Client: The target is glycerol dehydrogenase from a Clostridium species, possibly one domain of it, and the binder is a nanobody.
Target sequence: MAGTSRPCSGSEHMISHSIDYILGGRAPHGIQVALGTIISLMLYKEDYSVIIDIYKRLEISLPKLTREEFLRVMDYAPETRKGRYTIFDTIDDKKVYEDIYEELSHMGIF
Starting nanobody sequence: QVQLVESGGGLVQVGGSLRLSCVVSGSIDDLSVMGWYRQAPGKRREMVADIASEGATRYAGSVKGRFTISRDNAKKTSYLQMNNVKPEDTGVYYCRLWNGSSYWGQGTQVTVSS

Structure prediction before any mutation:
């Protein structure tokens, strides 16, 4: 799966589960995990462009979230898998979520 | 600003039933999660069940099939129906509201006697 192996270990699924739980689901599971993977790579400061390019070429839309929805989903995601060390345990300043939202909005994802 | 009040705790015999209620004063929104946690003496507080505003639920494995969480959004209330209780269900039960921040009730004691 992801070449760096552990940077996305579980966080992409936690984001997808949070979308399911908080928002009632916004896309099929695989599509929500793809969005979660993009967000996870952005958190790790790794290259996410390949995934976006693949979805654009396949003409598959990723779920659109409002700013409030996105921030709530990200805040809740750690609650979906308590007791597991993830990228969420390293985040000191949640302004990073705002920055991710703005970037995804500029790309037309949100 | 936000306060949570639990009620319904008490003594219950093994195999019996008990219903807990938690009323929220203040505003809640449609992105909130209401939940129940419990703490036995000397142990960490653990999640029992929670319920999202749109009705999705989660349960700890130890209570699945025996406990049911529900919420009434108009009354700003969550309920935990505890059926077929076991001695290991004994503890202080805390309700939680999560809306980006966590708010907790003071706790209500549940004691399961044989």
């Amino acid at each position: 799966m992801a070449g760096t192996s552990r940077p996305c270990s579980g966080s992409e699924h936690m984001i997808s589960h949070s979308i399911d739980y908080i928002l009632g689901g916004r896309a099929p599971h695989g599509i929500q995990v793809a969005l979660g993977t993009i967000i996870s790579l952005m958190l790790y400061k790794e290259d996410y462009s390949v995934i976006i390019d693949i979805y654009k070429r396949l003409e598959i839309s990723l779920p659109k979230l409002t700013r409030e929805e996105f921030l709530r989903v990200m805040d809740y995601a750690p609650e979906t898998r308590k007791g597991r060390y993830t990228i969420f345990d390293t985040i000191d300043d949640k302004k990073v979520y705002e920055d991710i939202y703005e970037e995804l909005s500029h790309m037309g994802i949100f | 600003q936000v306060q949570l009040v639990e009620s319904g705790g008490g003594l219950v015999q093994v195999g019996g039933s008990l219903r807990l209620s938690c009323v929220v004063s203040g505003s809640i929104d449609d992105l909130s999660v209401m939940g129940w946690y419990r703490q036995a003496p000397g142990k960490r507080r653990e999640m029992v069940a929670d319920i999202a505003s749109e009705g999705a639920t989660r349960y700890a494995g130890s209570v699945k099939g025996r406990f049911t969480i529900s919420r009434d959004n108009a009354k700003k209330t969550s309920y935990l129906q505890m059926n077929n209780v076991k001695p290991e269900d004994t503890g202080v039960y805390y309700c939680r509201l999560w809306n980006g921040s966590s708010y907790w009730g003071q706790g209500t004691q549940v004691t399961v006697s044989s």

Consultant: All structures and binding effects discussed here are computed, not measured, so experiments may show something different.

Client: Numbering sequentially along each chain, take Arg96→Gln, in the nanobody's third binding loop (CDR3). How does that mutant fare?

Consultant: It is expected to be a much weaker binder, so the change is dropped. In the starting design, Arg96 forms a salt bridge with the target's Glu79. With Gln there, the model gives no dependable placement at the interface. A likely reason is charge: Gln is polar but neutral, so it cannot replace that salt bridge.

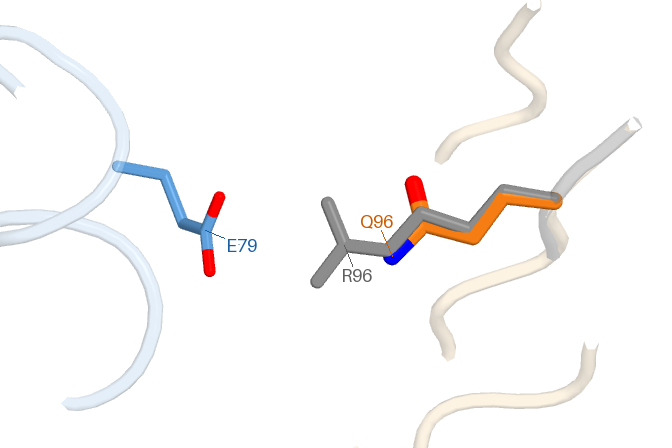
Arg96→Gln laid onto the earlier design's pose, with the old side chain gray, the new one orange and the target's Glu79 blue. These views use one predicted model apiece and draw its polar contacts as dashes; only those that persist from model to model count as bonds in the text.

Client: Next, Asp29→Ser, in the first loop (CDR1). What does the calculation say?

Consultant: Predicted binding is weaker, and Asp29 stays. This Asp makes a salt bridge with the target's Arg72, although it also sits near Glu68, which carries the same negative charge. The Ser mutant has no reliable modelled pose. Ser has no charge to offer Arg72, which probably outweighs any relief from leaving Glu68.

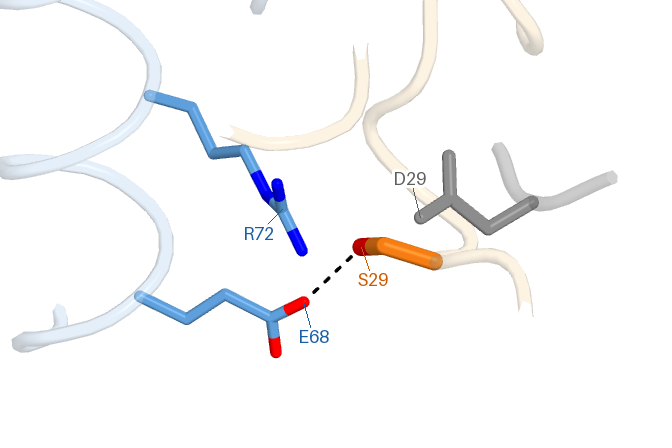
Asp29→Ser, shown with the target's Glu68 and Arg72.

Client: Now two changes in the second loop (CDR2), made together: Asp50→Trp/Thr57→Val.

Consultant: The pair is strongly disfavored by the calculation. Asp50 packs against the target's Tyr21 and hydrogen-bonds to it through both backbone and side chain, whereas Thr57 only grazes that residue. The model cannot place the double mutant with confidence. Trp is far larger than Asp and lacks its charge, which may disturb this spot, but the two changes cannot be separated here.

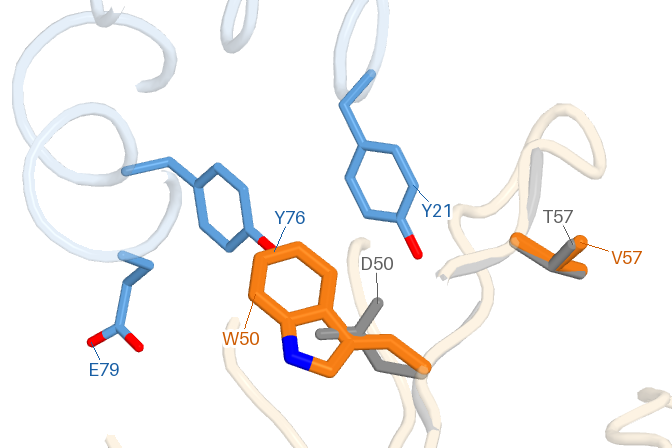
Asp50→Trp/Thr57→Val laid onto the earlier design's pose, shown with the target's Tyr21, Tyr76 and Glu79.

Client: What about Ala52→Ile/Arg58→Ile, also in CDR2?

Consultant: This mutant's predicted affinity falls, and neither change is kept. Ala52 packs on the target's Tyr21. Arg58 does too, while its side chain hydrogen-bonds to Tyr76 and to the backbone of Glu79. No trustworthy pose emerges for the double mutant. Ile cannot form side-chain hydrogen bonds, so losing Arg58's is a plausible cause, though Ile52 may contribute.

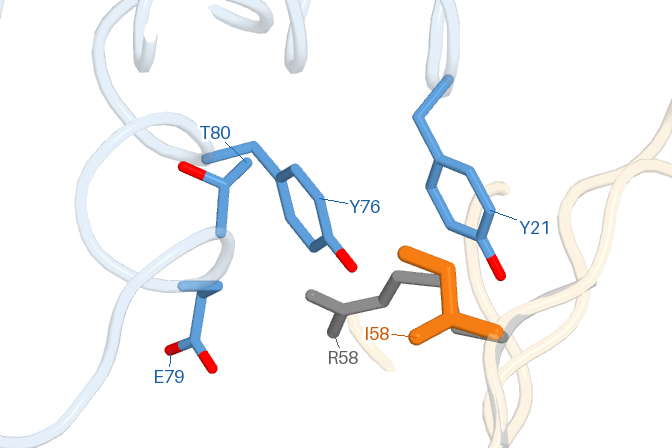
Arg58→Ile laid onto the earlier design's pose, shown with the target's Tyr21, Tyr76, Glu79 and Thr80.

Client: Then Ala56→Asn/Gly100→Ala, one change in CDR2 and one in CDR3?

Consultant: Together they are expected to enhance affinity by a large margin, so both enter the working design. Ala56 already packs on the target's Tyr21 and hydrogen-bonds to it through its own backbone. Asn56 keeps those contacts, and its side chain adds a hydrogen bond to Tyr21's backbone. Residue 100 makes only slight contact with Arg72 before and after.

Elsewhere, Val33 now reaches Ile22, Tyr37 hydrogen-bonds to Glu79, and Arg58's backbone bonds to Tyr21. In exchange, Leu31 loses a backbone hydrogen bond to Arg72, and Trp98 loses its packing on Arg72 and Asp75. Asn's added polar group probably helps, but Ala100's share is unknown.

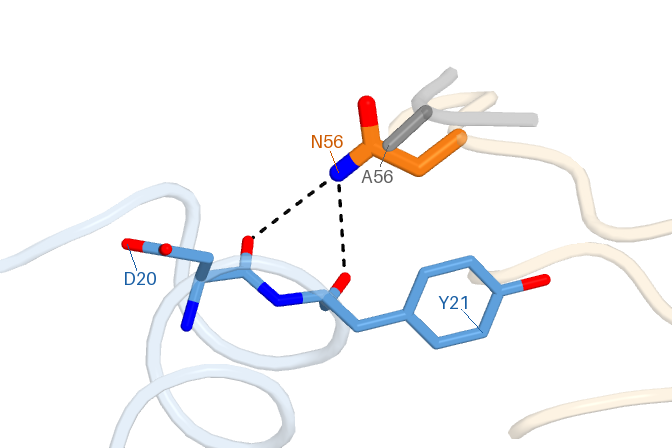
Ala56→Asn, shown with the target's Asp20 and Tyr21.

Client: On that design, consider Ser32→Leu/Arg96→Tyr, in CDR1 and CDR3.

Consultant: Predicted binding is much weaker, and the working design is unchanged. Ser32 has only a marginal contact with the target's Arg72, while Arg96 holds the salt bridge with Glu79. Neither new side chain has a dependable position. Tyr, like Gln at this site, lacks the positive charge for that bridge, so its loss is the likelier problem; Leu32's effect remains unseparated.

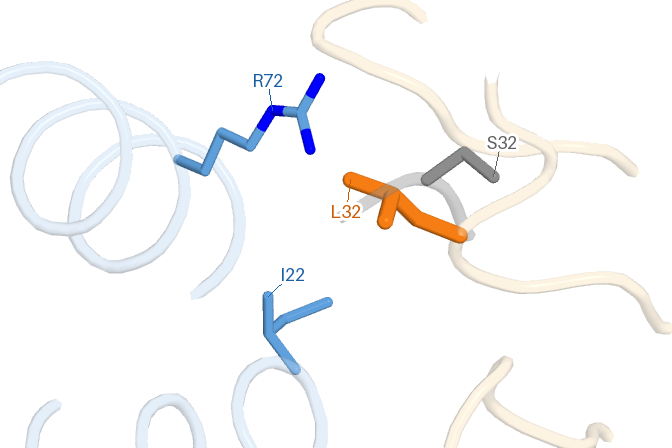
Ser32→Leu, shown with the target's Ile22 and Arg72.

Client: And Glu54→Asn, alone in CDR2?

Consultant: This mutant is expected to be a much stronger binder, and Asn54 joins the working design. Glu54 makes only light contact with the target's Ile22, Leu23 and Gly24. Asn54's side chain instead hydrogen-bonds to the backbone of Tyr21 and Ile22. Since this is a single change, the predicted gain belongs to it, and the new hydrogen bonding is the probable reason.

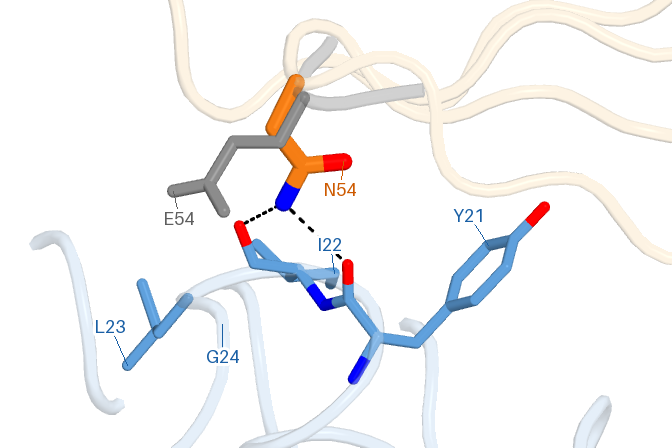
Glu54→Asn, shown with the target's Tyr21, Ile22, Leu23 and Gly24.

Client: Suppose two aromatics go in, Val33→Trp/Asn54→Trp, in CDR1 and CDR2.

Consultant: Predicted affinity falls sharply. Val33 packs on the target's Tyr21, Ile22 and Tyr76, and Asn54 supplies the hydrogen bonds just described. With both replaced, the modelled interface is no longer reliable. Trp is much bulkier than either residue, so crowding is a reasonable suspicion, but this mutant cannot show which position matters more.

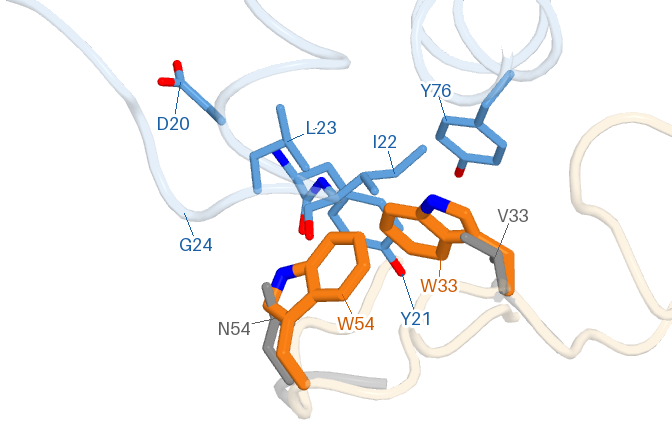
Val33→Trp/Asn54→Trp laid onto the earlier design's pose, shown with the target's Asp20, Tyr21, Ile22, Leu23, Gly24 and Tyr76.

Client: And Val33→Trp by itself, with Asn54 left in place?

Consultant: That single change is also strongly disfavored by the calculation, so Val33 remains. Its packing on the target's Tyr21, Ile22 and Tyr76 gives way to a pose the model cannot support. Trp33 is therefore enough on its own to spoil the prediction, probably because of its size. Whether Trp54 does harm as well stays open.

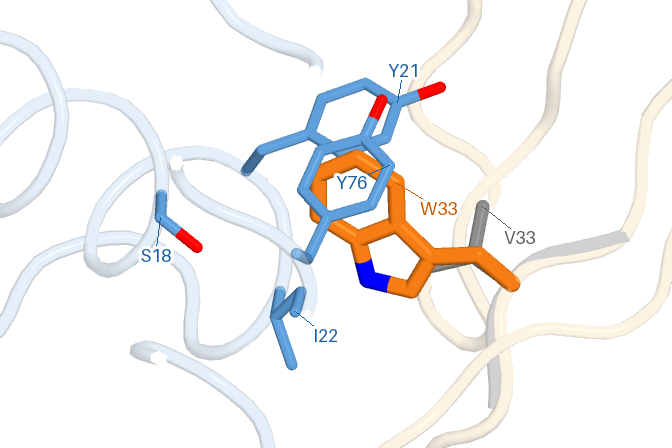
Val33→Trp laid onto the earlier design's pose, shown with the target's Ser18, Tyr21, Ile22 and Tyr76.

Client: How about Asp29→Thr/Asn56→Tyr, in CDR1 and CDR2?

Consultant: The pair is expected to reduce affinity greatly, and both original residues stay. Asp29 supplies the salt bridge to the target's Arg72; Asn56 packs on Tyr21 and hydrogen-bonds to it through backbone and side chain. Neither replacement is placed with confidence. Thr, like Ser, is uncharged and cannot restore the bridge. Tyr56 may or may not add to the loss.

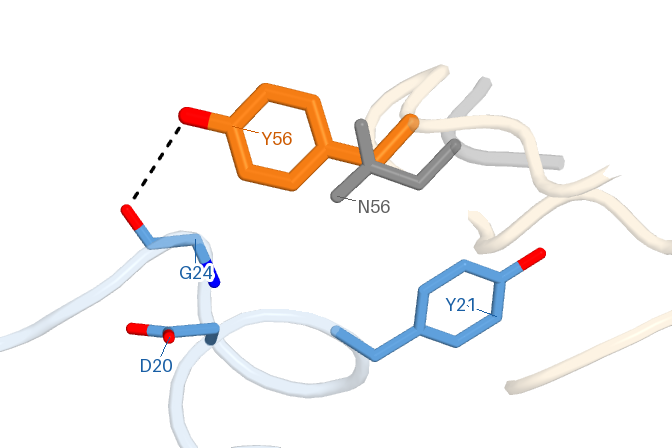
Asn56→Tyr, shown with the target's Asp20, Tyr21 and Gly24.

Client: Then Asp29→Leu/Ser32→Lys, both in CDR1?

Consultant: This is predicted to be a much weaker binder and goes no further. Asp29's salt bridge with the target's Arg72 is again at stake, and Ser32 only skims that same Arg. The mutant has no convincing modelled pose. The pair removes a negative charge and adds a positive one close to Arg72, an unfavorable combination on charge grounds, though the two effects are not separated.

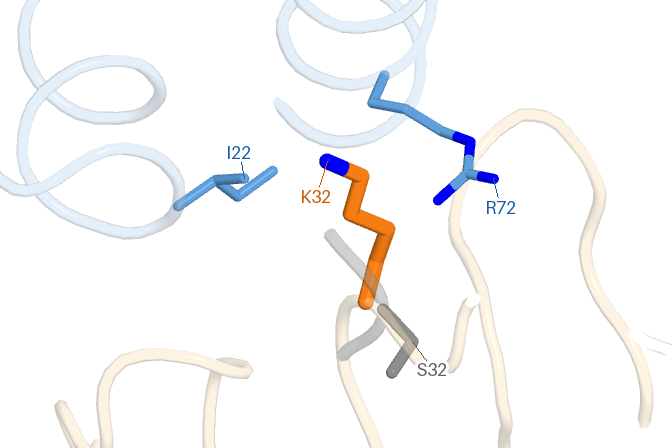
Ser32→Lys laid onto the earlier design's pose, shown with the target's Ile22 and Arg72.

Client: What does Asp50→Tyr do, as a single CDR2 change?

Consultant: Predicted binding is much weaker, so Asp50 is retained. In the working design, Asp50 packs on the target's Tyr21 and Tyr76 and its side chain hydrogen-bonds to both, with a further backbone bond to Tyr21. None of this can be confirmed for Tyr50, whose pose is uncertain. A bulky, uncharged ring seems a poor substitute for a small acid here, in line with the earlier Trp50 pair.

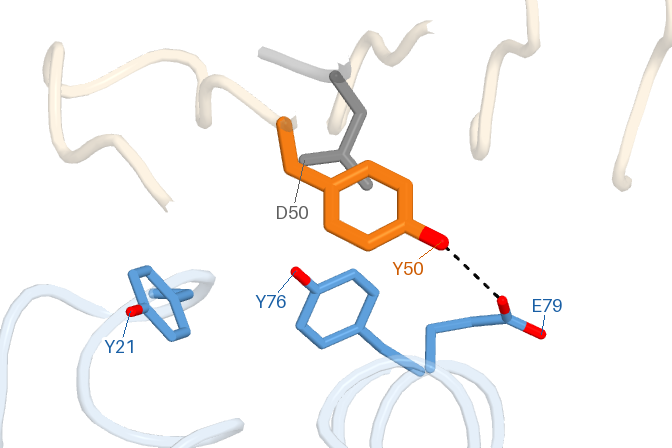
Asp50→Tyr, shown with the target's Tyr21, Tyr76 and Glu79.

Client: And Leu31→Lys, in CDR1, with acidic residues of the target nearby?

Consultant: Despite those acids, the mutant is expected to bind much more weakly. Leu31 packs on the target's Ile22, Glu68, Glu69 and Arg72. Lys31 still touches Glu69 and Arg72 and gains Leu23, but loses Ile22 and Glu68, and no salt bridge appears. Trading a greasy side chain for a charged one, with Arg72 close by, probably costs more than it returns.

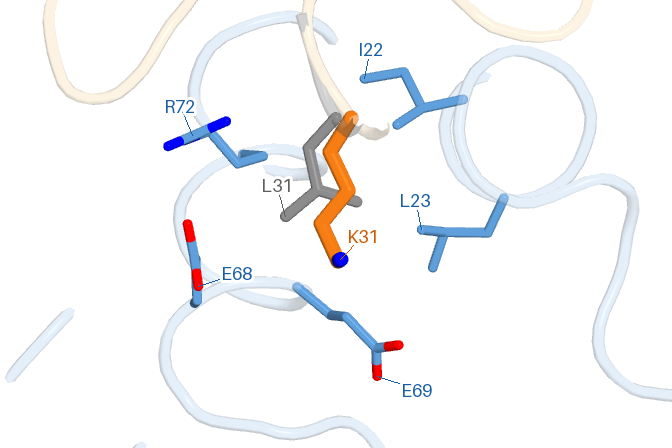
Leu31→Lys, shown with the target's Ile22, Leu23, Glu68, Glu69 and Arg72.

Client: Try Arg58→Met, in CDR2.

Consultant: Predicted affinity falls, and Arg58 stays. Its side chain hydrogen-bonds to the target's Tyr76 and to the backbone of Glu79, its backbone bonds to Tyr21, and it packs on Tyr21 as well. Met58 keeps only the packing. Met is long enough to cover Tyr21 but cannot make the side-chain hydrogen bonds, which likely explains the loss.

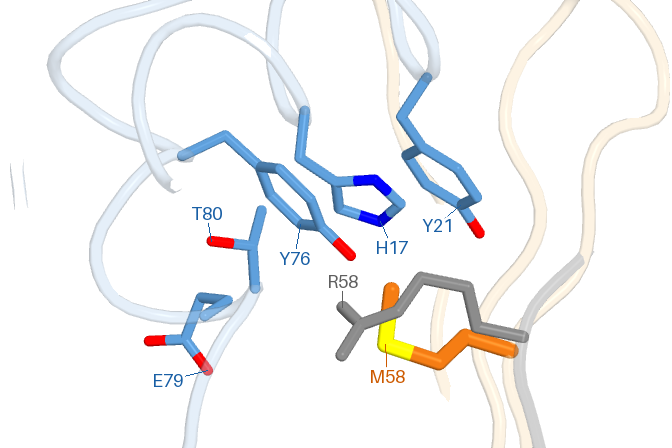
Arg58→Met, shown with the target's His17, Tyr21, Tyr76, Glu79 and Thr80.

Client: Does the picture at position 50 differ in Asp50→Tyr/Asn54→Ser?

Consultant: No, the calculation strongly disfavors this pair too. Asp50's bonds to the target's Tyr21 and Tyr76, and Asn54's to the backbone of Tyr21 and Ile22, are replaced by an arrangement the model does not trust. Tyr50 alone already brings a large predicted loss, so this mutant says little about whether Ser54 is tolerable.

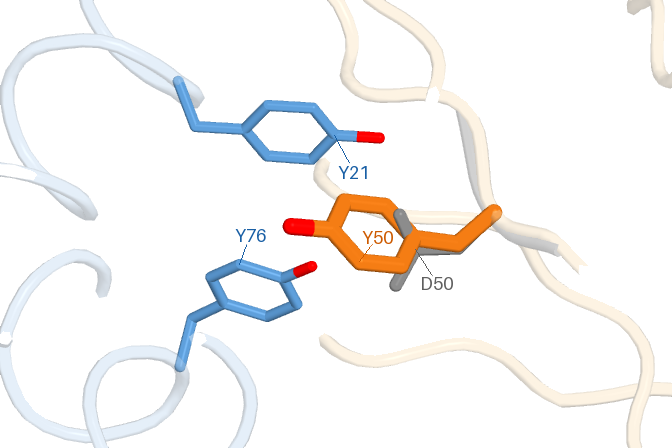
Asp50→Tyr laid onto the earlier design's pose, shown with the target's Tyr21 and Tyr76.

Client: And Val33→His/Ala100→Tyr, in CDR1 and CDR3?

Consultant: It is expected to be a much weaker binder, leaving the working design intact. Val33 packs on the target's Tyr21, Ile22 and Tyr76, while Ala100 has just a slight contact with Arg72. Neither new residue settles into a credible position. His is larger and more polar than Val, which may suit this packing site badly, but Tyr100 could share the blame.

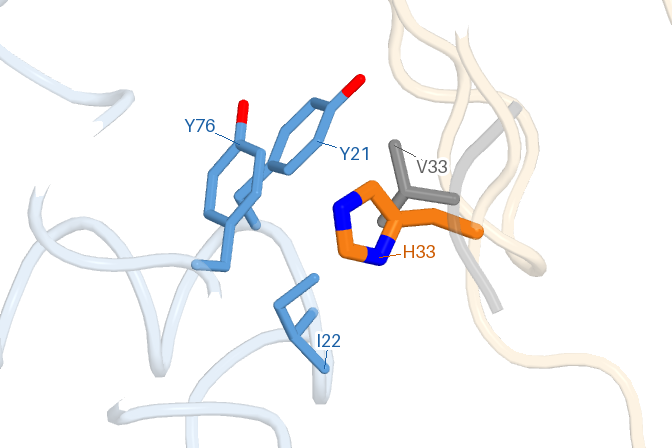
Val33→His, shown with the target's Tyr21, Ile22 and Tyr76.

Client: Leu31→Phe/Arg58→Lys keeps one side chain greasy and the other positive. Is that enough?

Consultant: Not by this prediction: affinity is expected to drop greatly. Yet Phe31 retains all of Leu31's contacts and adds the target's Leu23, and Lys58 reproduces every listed contact of Arg58. What disappears is elsewhere: backbone hydrogen bonds from Ile51 to Tyr21 and from Asn99 to Arg72. Those losses may contribute, but the contacts do not clearly account for so large a fall, nor assign it to either change.

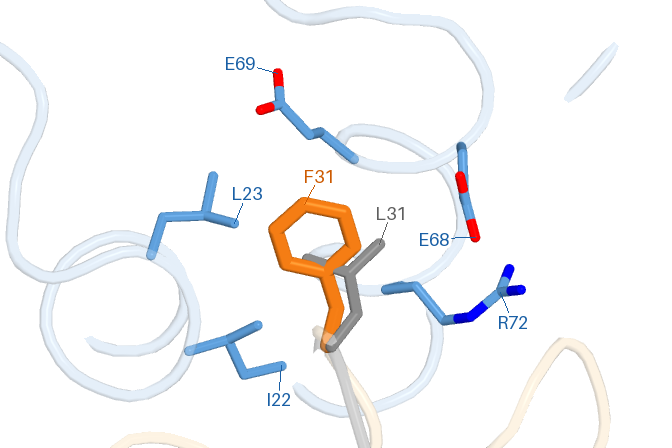
Leu31→Phe, shown with the target's Ile22, Leu23, Glu68, Glu69 and Arg72.

Client: What of Val33→Met/Ala52→Trp, in CDR1 and CDR2?

Consultant: Predicted binding is much weaker, and neither change is adopted. Val33 packs on the target's Tyr21, Ile22 and Tyr76; Ala52 packs on Tyr21. The model finds no firm pose for the pair. Both replacements are larger, so crowding is again plausible, without showing which one is responsible.

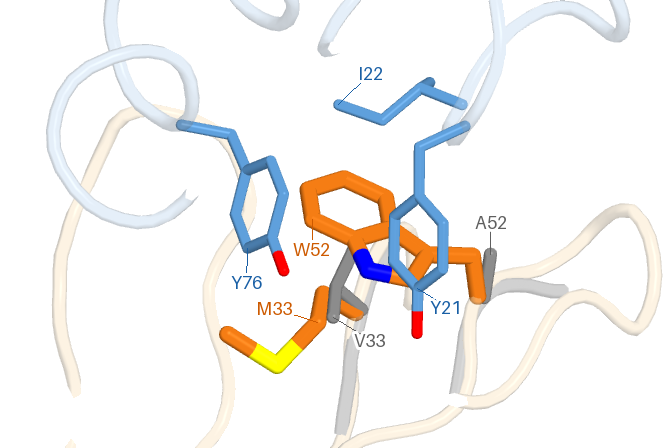
Val33→Met/Ala52→Trp laid onto the earlier design's pose, shown with the target's Tyr21, Ile22 and Tyr76.

Client: Which design comes out on top overall?

Consultant: The working design carrying Ala56→Asn, Gly100→Ala and Glu54→Asn. It is expected to be a much stronger binder than the starting nanobody, and its modelled interface is confident.
Final nanobody sequence: QVQLVESGGGLVQVGGSLRLSCVVSGSIDDLSVMGWYRQAPGKRREMVADIASNGNTRYAGSVKGRFTISRDNAKKTSYLQMNNVKPEDTGVYYCRLWNASSYWGQGTQVTVSS

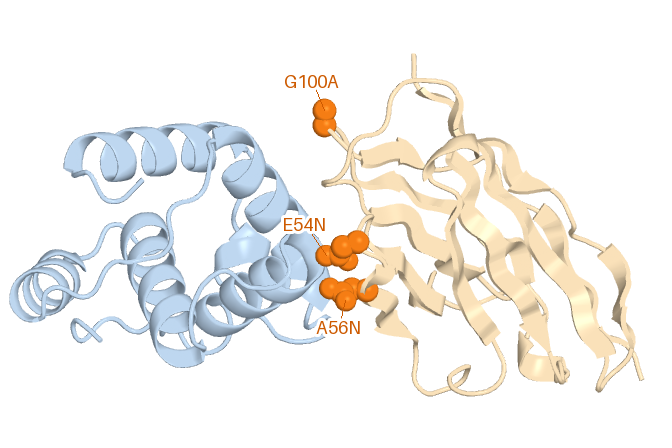
The whole final complex, with the target pale blue, the nanobody pale orange and the side chains that differ from the start as orange spheres.

Client: So what does this target want from a binder?

Consultant: The predictions favor charges matched to the target's own. That means a negative Asp29 facing Arg72 and a positive Arg96 facing Glu79; neutral replacements fare worse at both, alone or in pairs. Arg58 is best kept for its hydrogen bonds to Tyr76 and Glu79. Met58 is weaker alone, while Lys58 is tested only beside Phe31.

Around Tyr21, the predictions favor compact side chains. Val33 and Asp50 should stay, since Trp33 and Tyr50 each do harm alone. Ala52 also looks worth keeping, though its larger replacements are tried only in pairs. Leu31 should remain greasy rather than become Lys; Phe31 is unresolved.

Small polar side chains suit the exposed backbone of Tyr21 and Ile22. Asn54 has the clearest support, and Asn56 is promising, though it arrives together with Ala100. What to avoid, then, is neutralizing the paired charges, putting bulky aromatics at 33 or 50, and placing a positive charge at 31.